# Designing a nanobody against a plasmid maintenance system killer protein

The target is the plasmid maintenance system killer from Robiginitomaculaceae.

Target sequence: MKIESIKSKPLKLLILKDDDRLLPQAHRKKIRRIIRALMSMRTIQDFLDIPKGRPHRLKGARSNTYAITVYANWRITFVYHEDDHSIHILDFEDYH

Starting nanobody (each chain is numbered sequentially): EVQLVESGGGLVQAGGSLRLSCVASGIGPNLEGMAWYRQPPGNERDWVATIYPKLTGYADSVKGRFTVSRDNAKNTLYLQMNSLEPEDTATYYCWDRKRNIWGQGTLVTVSS

Every structure and binding outcome described here comes from computational prediction, not from measurement.

## Candidate 1: Glu32Asp + Gly33Phe

Under Glu32Asp + Gly33Phe, the interface is predicted to become weaker. In the binder's CDR1, Glu32 only grazes the target's Arg36, and the shorter aspartate holds no steady contact. Neither does Phe33. The binder's Leu55 picks up target Ile15 while its Tyr52 stops packing there, an exchange that does not clearly explain the decline. The starting nanobody remains the working design.

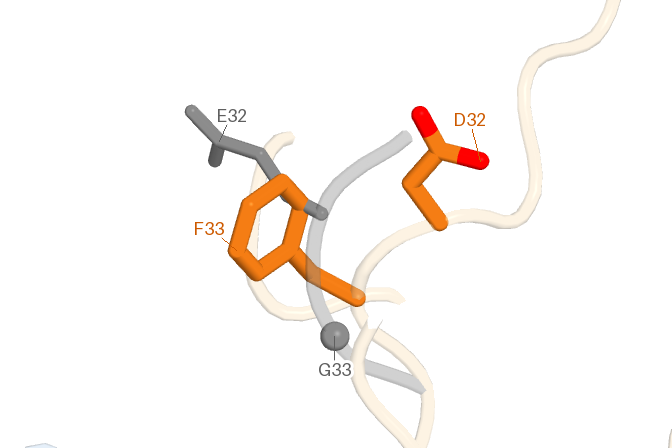
Glu32Asp + Gly33Phe, with no target residue near enough to draw; close-ups show old side chains in gray, new ones in orange and target residues in blue. In every panel, a dashed line is a polar contact in that particular model; the discussion ignores those that don't recur across predictions.

## Candidate 2: Trp95Leu + Lys98Trp

For the Trp95Leu + Lys98Trp variant, predicted affinity rises sharply. In CDR3, Leu95 gives up the tryptophan's packing against target Asp18. Lys98 has no steady partner, but Trp98 lies against the target's helical Arg36, Met39 and Ser40, and its backbone hydrogen-bonds to Arg36. The binder's Pro53 and Leu55 also reach target Lys2 and Ile6, respectively.

A broad indole suits methionine and the aliphatic stem of arginine, which plausibly contributes, although the mutations are not tested separately. Both enter the working design.

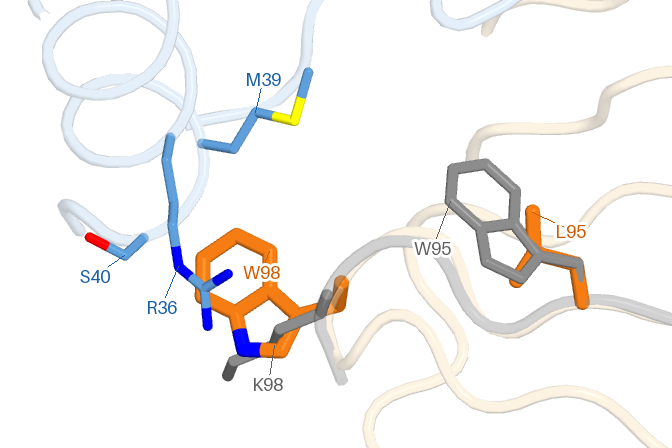
Trp95Leu + Lys98Trp with target Arg36, Met39 and Ser40.

## Candidate 3: Tyr52Met + Lys54Glu

Next to the working design, the Tyr52Met + Lys54Glu variant is predicted to bind far worse, and no reliable pose emerges. In the working design's CDR2, Tyr52 hydrogen-bonds to the backbone of target Ile15 and packs against Ile15 and Met39, while Lys54 rests on target Lys2 and Glu4. Methionine lacks the ring and hydroxyl, and glutamate puts negative charge near Glu4. Either could be costly.

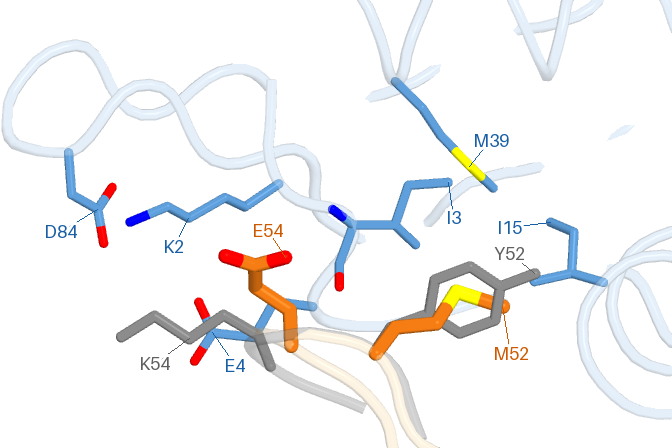
Tyr52Met + Lys54Glu laid onto the working design's pose, with target residues including Lys2, Glu4, Ile15 and Met39.

## Candidate 4: Gly33Phe + Pro53Gly

Once Gly33Phe + Pro53Gly is introduced, the modelled interaction strengthens. Phe33 now covers the target's nonpolar Ile15 and Met39, while Gly53 in CDR2 gives up proline's contact with Lys2. The binder's Tyr52 leaves Ile15 to pack against target Ile3 and hydrogen-bond to its backbone. Binder Leu55 takes over from Lys54 at target Glu4, and Arg97 gains a hydrogen bond to the target's Leu16 backbone.

Phe33 finds no partner in candidate 1, so its value seems to depend on its surroundings, perhaps including a more flexible CDR2. Both mutations join the working design.

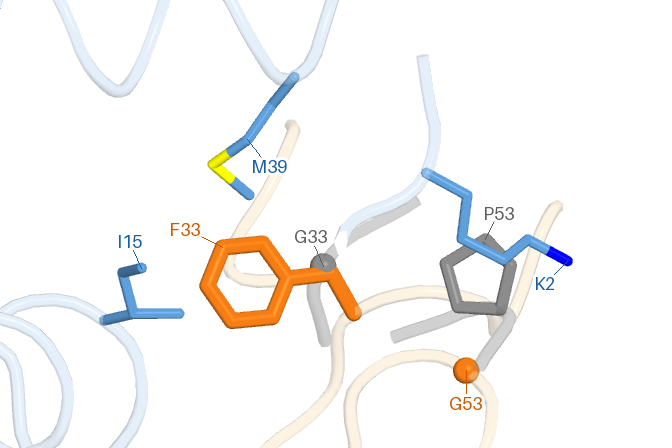
Gly33Phe + Pro53Gly with target Lys2, Ile15 and Met39.

## Candidate 5: Tyr52Gly + Arg97Pro

Under Tyr52Gly + Arg97Pro, the computed interface becomes much weaker. Gly52 barely reaches target Ile3 and loses Met39. In CDR3, Arg97 forms a salt bridge with target Asp18 and hydrogen-bonds to the backbone of Ile15 and Leu16; proline, with no charge or donor, keeps none of this. The binder shifts, bringing its Glu32 and Phe33 to Ile3 and its Tyr37 to Asp18, but these contacts apparently cannot compensate.

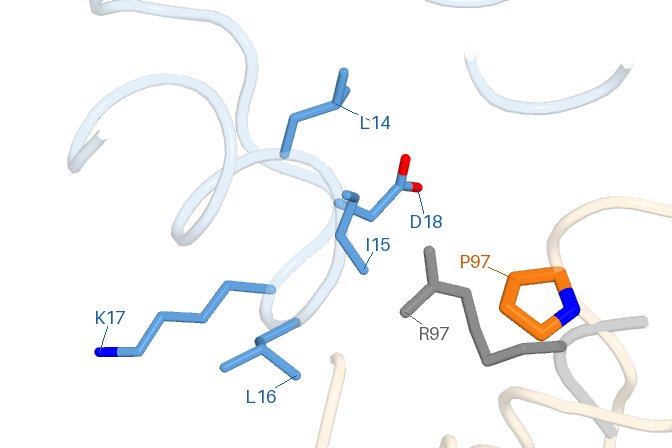
Arg97Pro with the target stretch from Leu14 to Asp18.

## Candidate 6: Tyr52Leu + Trp98Ile

For the Tyr52Leu + Trp98Ile variant, predicted affinity falls. Leu52 loses the hydrogen bond to target Ile3 and only brushes Ile3, Ile15 and Met39. Ile98 just reaches Arg36, leaving Met39 and Ser40. Both replacements are hydrophobic, which suggests that these sites also need the reach and flat surface of a ring.

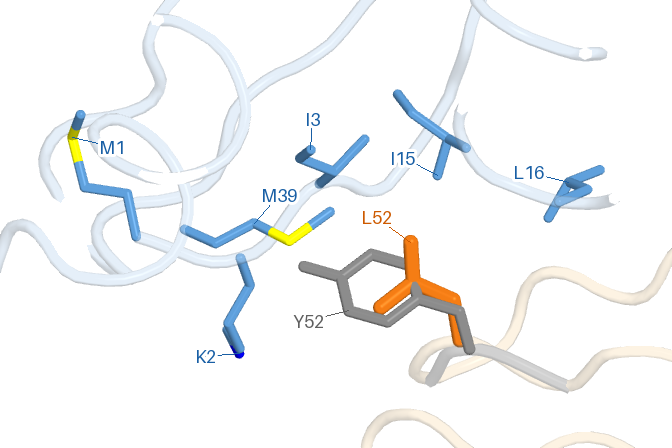
Tyr52Leu with target residues including Ile3, Ile15 and Met39.

## Candidate 7: Tyr52Asn + Gly57Glu

The Tyr52Asn + Gly57Glu variant is expected to bind far worse than the working design, and its placement is uncertain. Asparagine can hydrogen-bond but offers little surface for target Ile3 and Met39. Gly57, in CDR2, lies just within reach of target Leu16, so glutamate may force both bulk and charge against a nonpolar side chain.

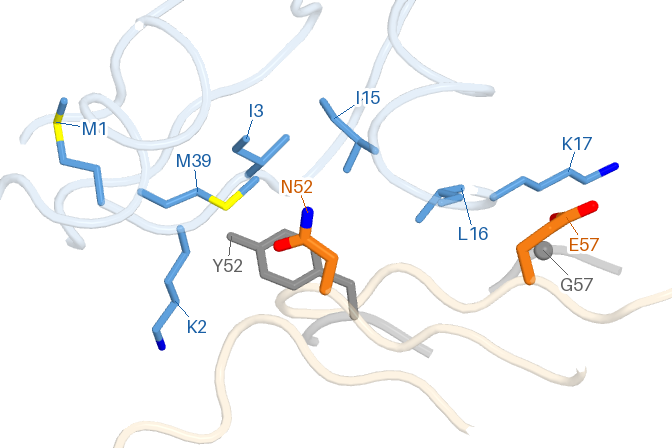
Tyr52Asn + Gly57Glu with target residues including Ile3, Leu16 and Met39.

## Candidate 8: Tyr52Phe + Gly57Val

With Tyr52Phe + Gly57Val in place, the predicted interaction weakens greatly, again without a trustworthy pose. Phenylalanine keeps the ring but lacks the hydroxyl that could bond to the target's Ile3 backbone. Valine matches target Leu16 in character, so any harm at binder position 57 probably comes from crowding or lost backbone freedom.

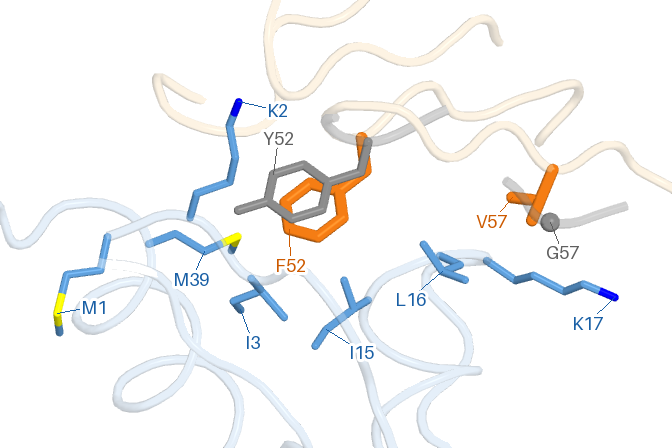
Tyr52Phe + Gly57Val with target residues including Ile3, Leu16 and Met39.

## Candidate 9: Gly57Arg + Arg97Pro

Under Gly57Arg + Arg97Pro, the interface is predicted to become far weaker, and the binder cannot be placed with confidence. Proline again removes the charged partner of target Asp18 and the donors to the Ile15 and Leu16 backbone. The arginine added at binder position 57, beside Leu16, is unlikely to serve the same role from another loop.

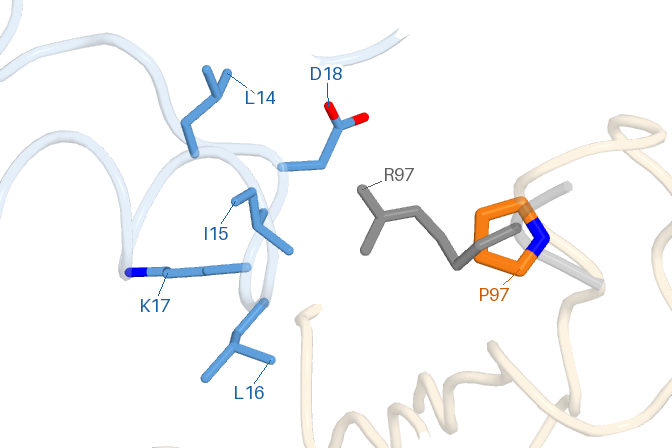
Arg97Pro laid onto the working design's pose, with target Leu14 to Asp18.

## Candidate 10: Thr50Asp + Leu55Ser

For the Thr50Asp + Leu55Ser variant, computed affinity drops steeply, and the pose is unreliable. In CDR2, Thr50 packs against target Leu16 and hydrogen-bonds to its backbone, while Leu55 covers Ile3, Glu4 and Ile6 in the target's N-terminal loop. Aspartate would bring charge against a leucine, and serine is small and polar, so both probably sacrifice nonpolar packing.

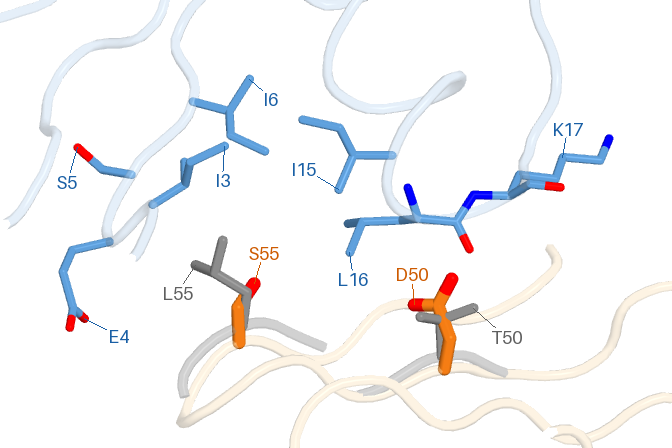
Thr50Asp + Leu55Ser laid onto the working design's pose, with target residues including Ile3, Glu4, Ile6 and Leu16.

## Candidate 11: Tyr52Val + Trp98Tyr

Next to the working design, the Tyr52Val + Trp98Tyr variant is predicted to bind worse. Val52 packs against target Ile15 in place of Ile3 and Met39, and makes no hydrogen bond. Tyr98 keeps the backbone bond to Arg36 and the contact with Ser40, but its smaller ring no longer packs against Arg36 or Met39. Binder Arg97 gains a bond to the target's Leu14 backbone, which seems not to offset uncovering Met39 from both sides.

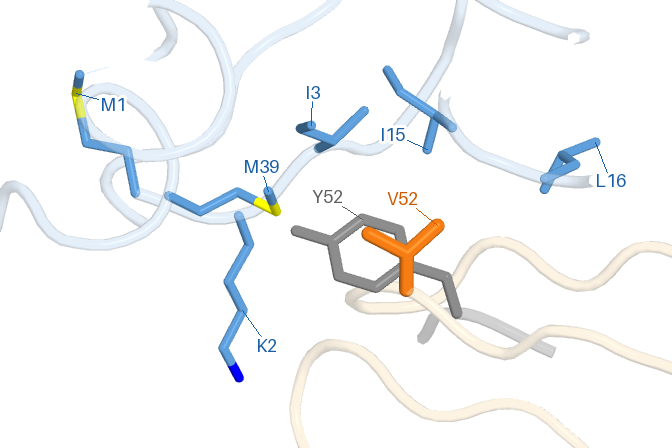
Tyr52Val with target residues including Ile3, Ile15 and Met39.

## Candidate 12: Leu55Ile + Arg97Tyr

Once Leu55Ile + Arg97Tyr is introduced, the modelled interaction weakens markedly. Ile55 preserves leucine's contacts and adds target Leu16. Tyr97 still hydrogen-bonds to the Leu16 backbone, but loses the bond to Ile15 and both the packing and salt bridge with Asp18. The contacts therefore point to the missing arginine as the likelier cause.

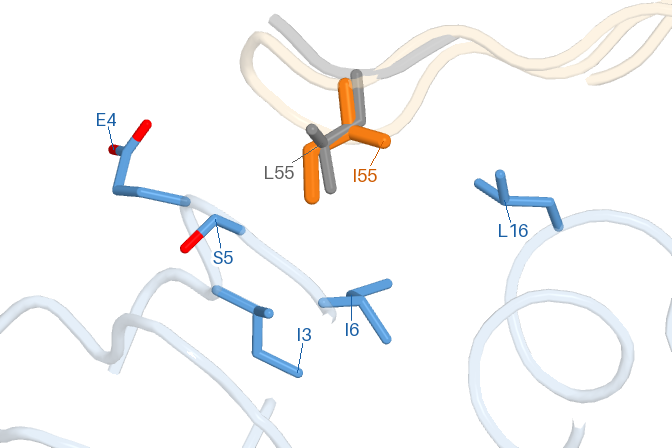
Leu55Ile with target Ile3 to Ile6 and Leu16.

## Candidate 13: Thr56Trp + Gly57Ile

Under Thr56Trp + Gly57Ile, the predicted interface becomes much weaker. Both original CDR2 residues lightly touch target Leu16. Trp56 finds no steady partner, whereas Ile57 packs against Leu16. However, the binder's framework Trp47 loses its own packing on Leu16 and its hydrogen bond to that residue's backbone. The added bulk may win one contact by displacing a more useful one.

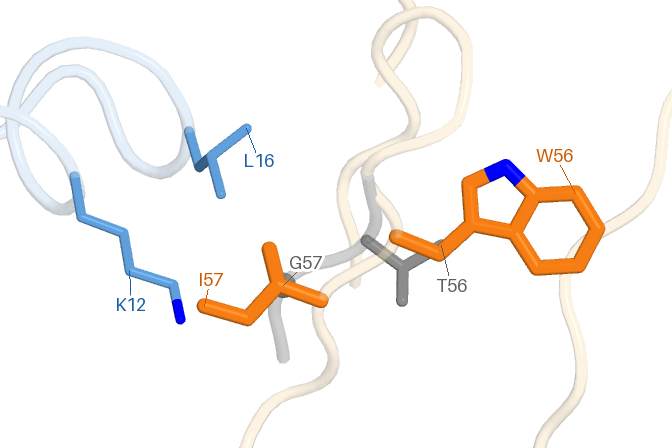
Thr56Trp + Gly57Ile with target Lys12 and Leu16.

## Candidate 14: Phe33Leu + Tyr52Phe

For the Phe33Leu + Tyr52Phe variant, expected affinity falls sharply. Leu33 only skims target Ile15 and loses Met39. Phe52 packs against Ile3, Ile15 and Met39 but makes no hydrogen bond to Ile3. Binder Lys54 and Leu55 gain target Glu4 and Ser5, respectively. Both mutations look conservative, yet one removes a ring and the other a polar anchor, and either loss may matter.

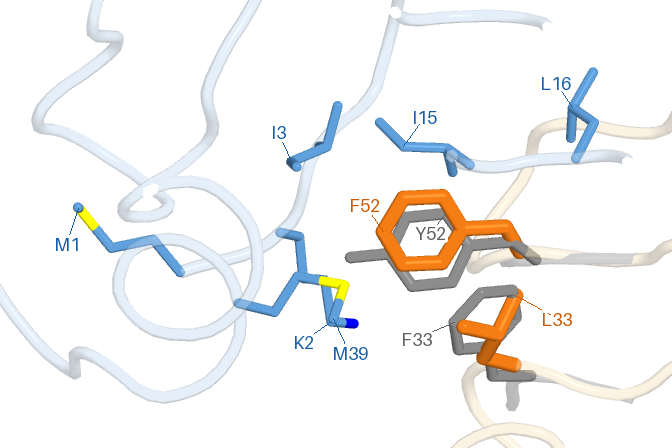
Phe33Leu + Tyr52Phe with target residues including Ile3, Ile15 and Met39.

## Candidate 15: Tyr52His + Leu55Phe

The Tyr52His + Leu55Phe variant is predicted to bind worse than the working design. His52, a ring with a donor, reproduces tyrosine's hydrogen bond and packing. Phe55 keeps target Glu4 and Ile6 but trades Ile3 for Leu16. Binder Lys54 gains target Glu4, and Arg97 bonds to the Leu14 backbone. Poorer coverage of Ile3 may contribute, but the contacts leave the decline largely unexplained.

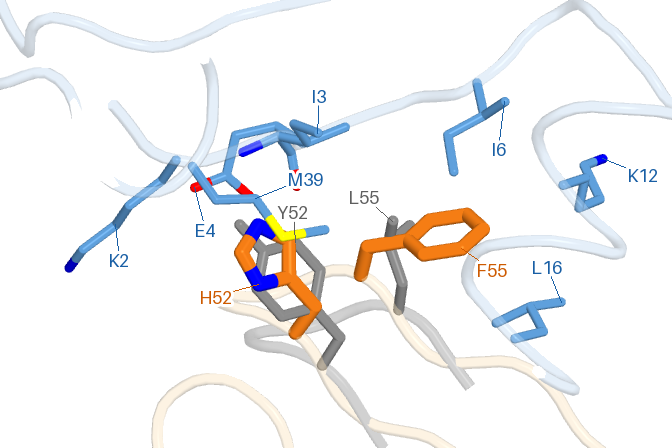
Tyr52His + Leu55Phe with target residues including Ile3, Ile6, Leu16 and Met39.

## Candidate 16: Thr50Pro + Trp98Gly

With Thr50Pro + Trp98Gly in place, the computed interaction weakens greatly, and no dependable pose is found. Proline cannot donate a hydrogen bond to the target's Leu16 backbone and may distort the binder's strand. Glycine removes the whole ring that covers target Arg36, Met39 and Ser40. Separate parts of the interface probably suffer at once.

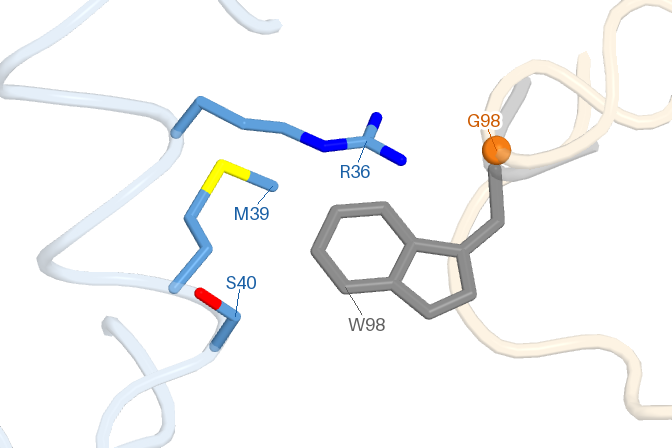
Trp98Gly laid onto the working design's pose, with target Arg36, Met39 and Ser40.

## Candidate 17: Leu55Val + Arg97Trp

Under Leu55Val + Arg97Trp, the interface is expected to become far weaker, with the binding geometry left in doubt. Valine may be too short to span target Ile3, Glu4 and Ile6. Tryptophan is large but neutral, so it cannot replace arginine's salt bridge with target Asp18.

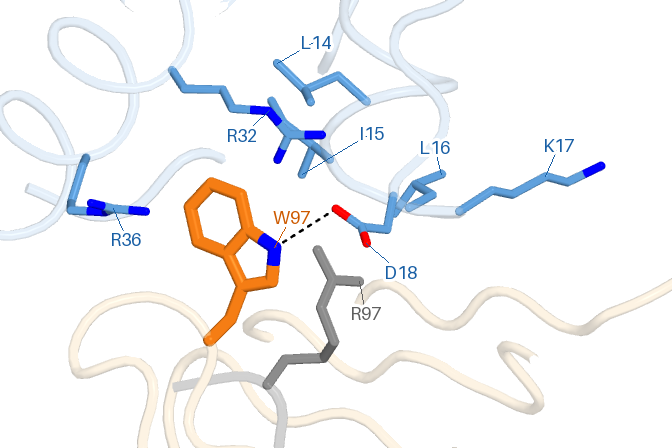
Arg97Trp with target Leu14 to Asp18, Arg32 and Arg36.

## Candidate 18: Tyr52Phe + Arg97Asp

For the Tyr52Phe + Arg97Asp variant, predicted affinity falls far below that of the working design, and the model settles on no convincing pose. Phe52 lacks the hydroxyl for the target's Ile3 backbone. Asp97 reverses the charge facing target Asp18, probably turning attraction into repulsion.

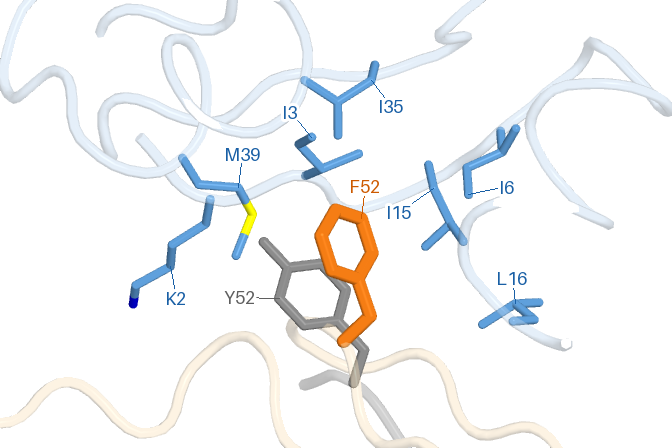
Tyr52Phe with target residues including Ile3, Ile15 and Met39.

## The resulting design

The best design overall is candidate 4, carrying Gly33Phe + Pro53Gly + Trp95Leu + Lys98Trp. It is predicted to bind far better than the starting nanobody, and its interface is modelled with confidence.

Final sequence: EVQLVESGGGLVQAGGSLRLSCVASGIGPNLEFMAWYRQPPGNERDWVATIYGKLTGYADSVKGRFTVSRDNAKNTLYLQMNSLEPEDTATYYCLDRWRNIWGQGTLVTVSS

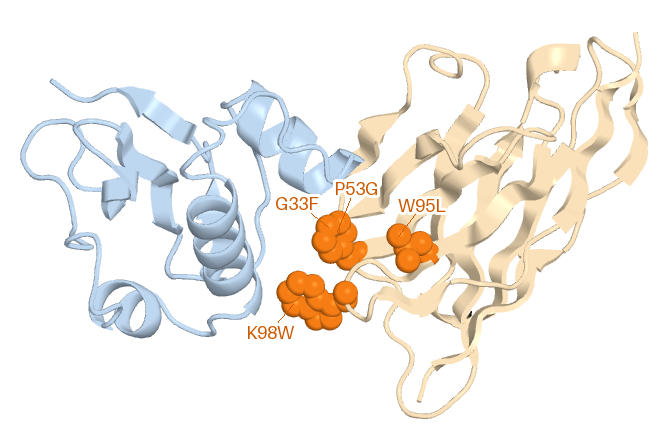
The final complex, with the target in pale blue, the binder in pale orange and side chains that differ from the start as orange spheres.

## What this target wants from a binder

The predictions favor aromatic coverage around target Met39. Binder Phe33 spans Ile15 and Met39, Trp98 lies along Arg36, Met39 and Ser40, and Tyr52 links Met39 to Ile3. Position 52 appears to suit a ring that also donates a hydrogen bond.

They also favor polar anchoring around the target's Ile15 to Asp18 stretch. Binder Arg97 supplies positive charge for Asp18 and bonds to the neighboring backbone, while Trp47 and Thr50 combine packing on Leu16 with hydrogen bonds to its backbone. At the target's N-terminal loop, binder Leu55 provides nonpolar cover for Ile3 and Ile6, and Glu32 forms a salt bridge with Lys2.

The predictions disfavor smaller side chains at binder positions 33, 52 and 98, loss of the positive charge at 97, aspartate or proline at 50, shorter residues at 55, and added bulk at Gly57. Because every candidate changes two positions together, these preferences are inferences from recurring patterns and contacts, not isolated effects.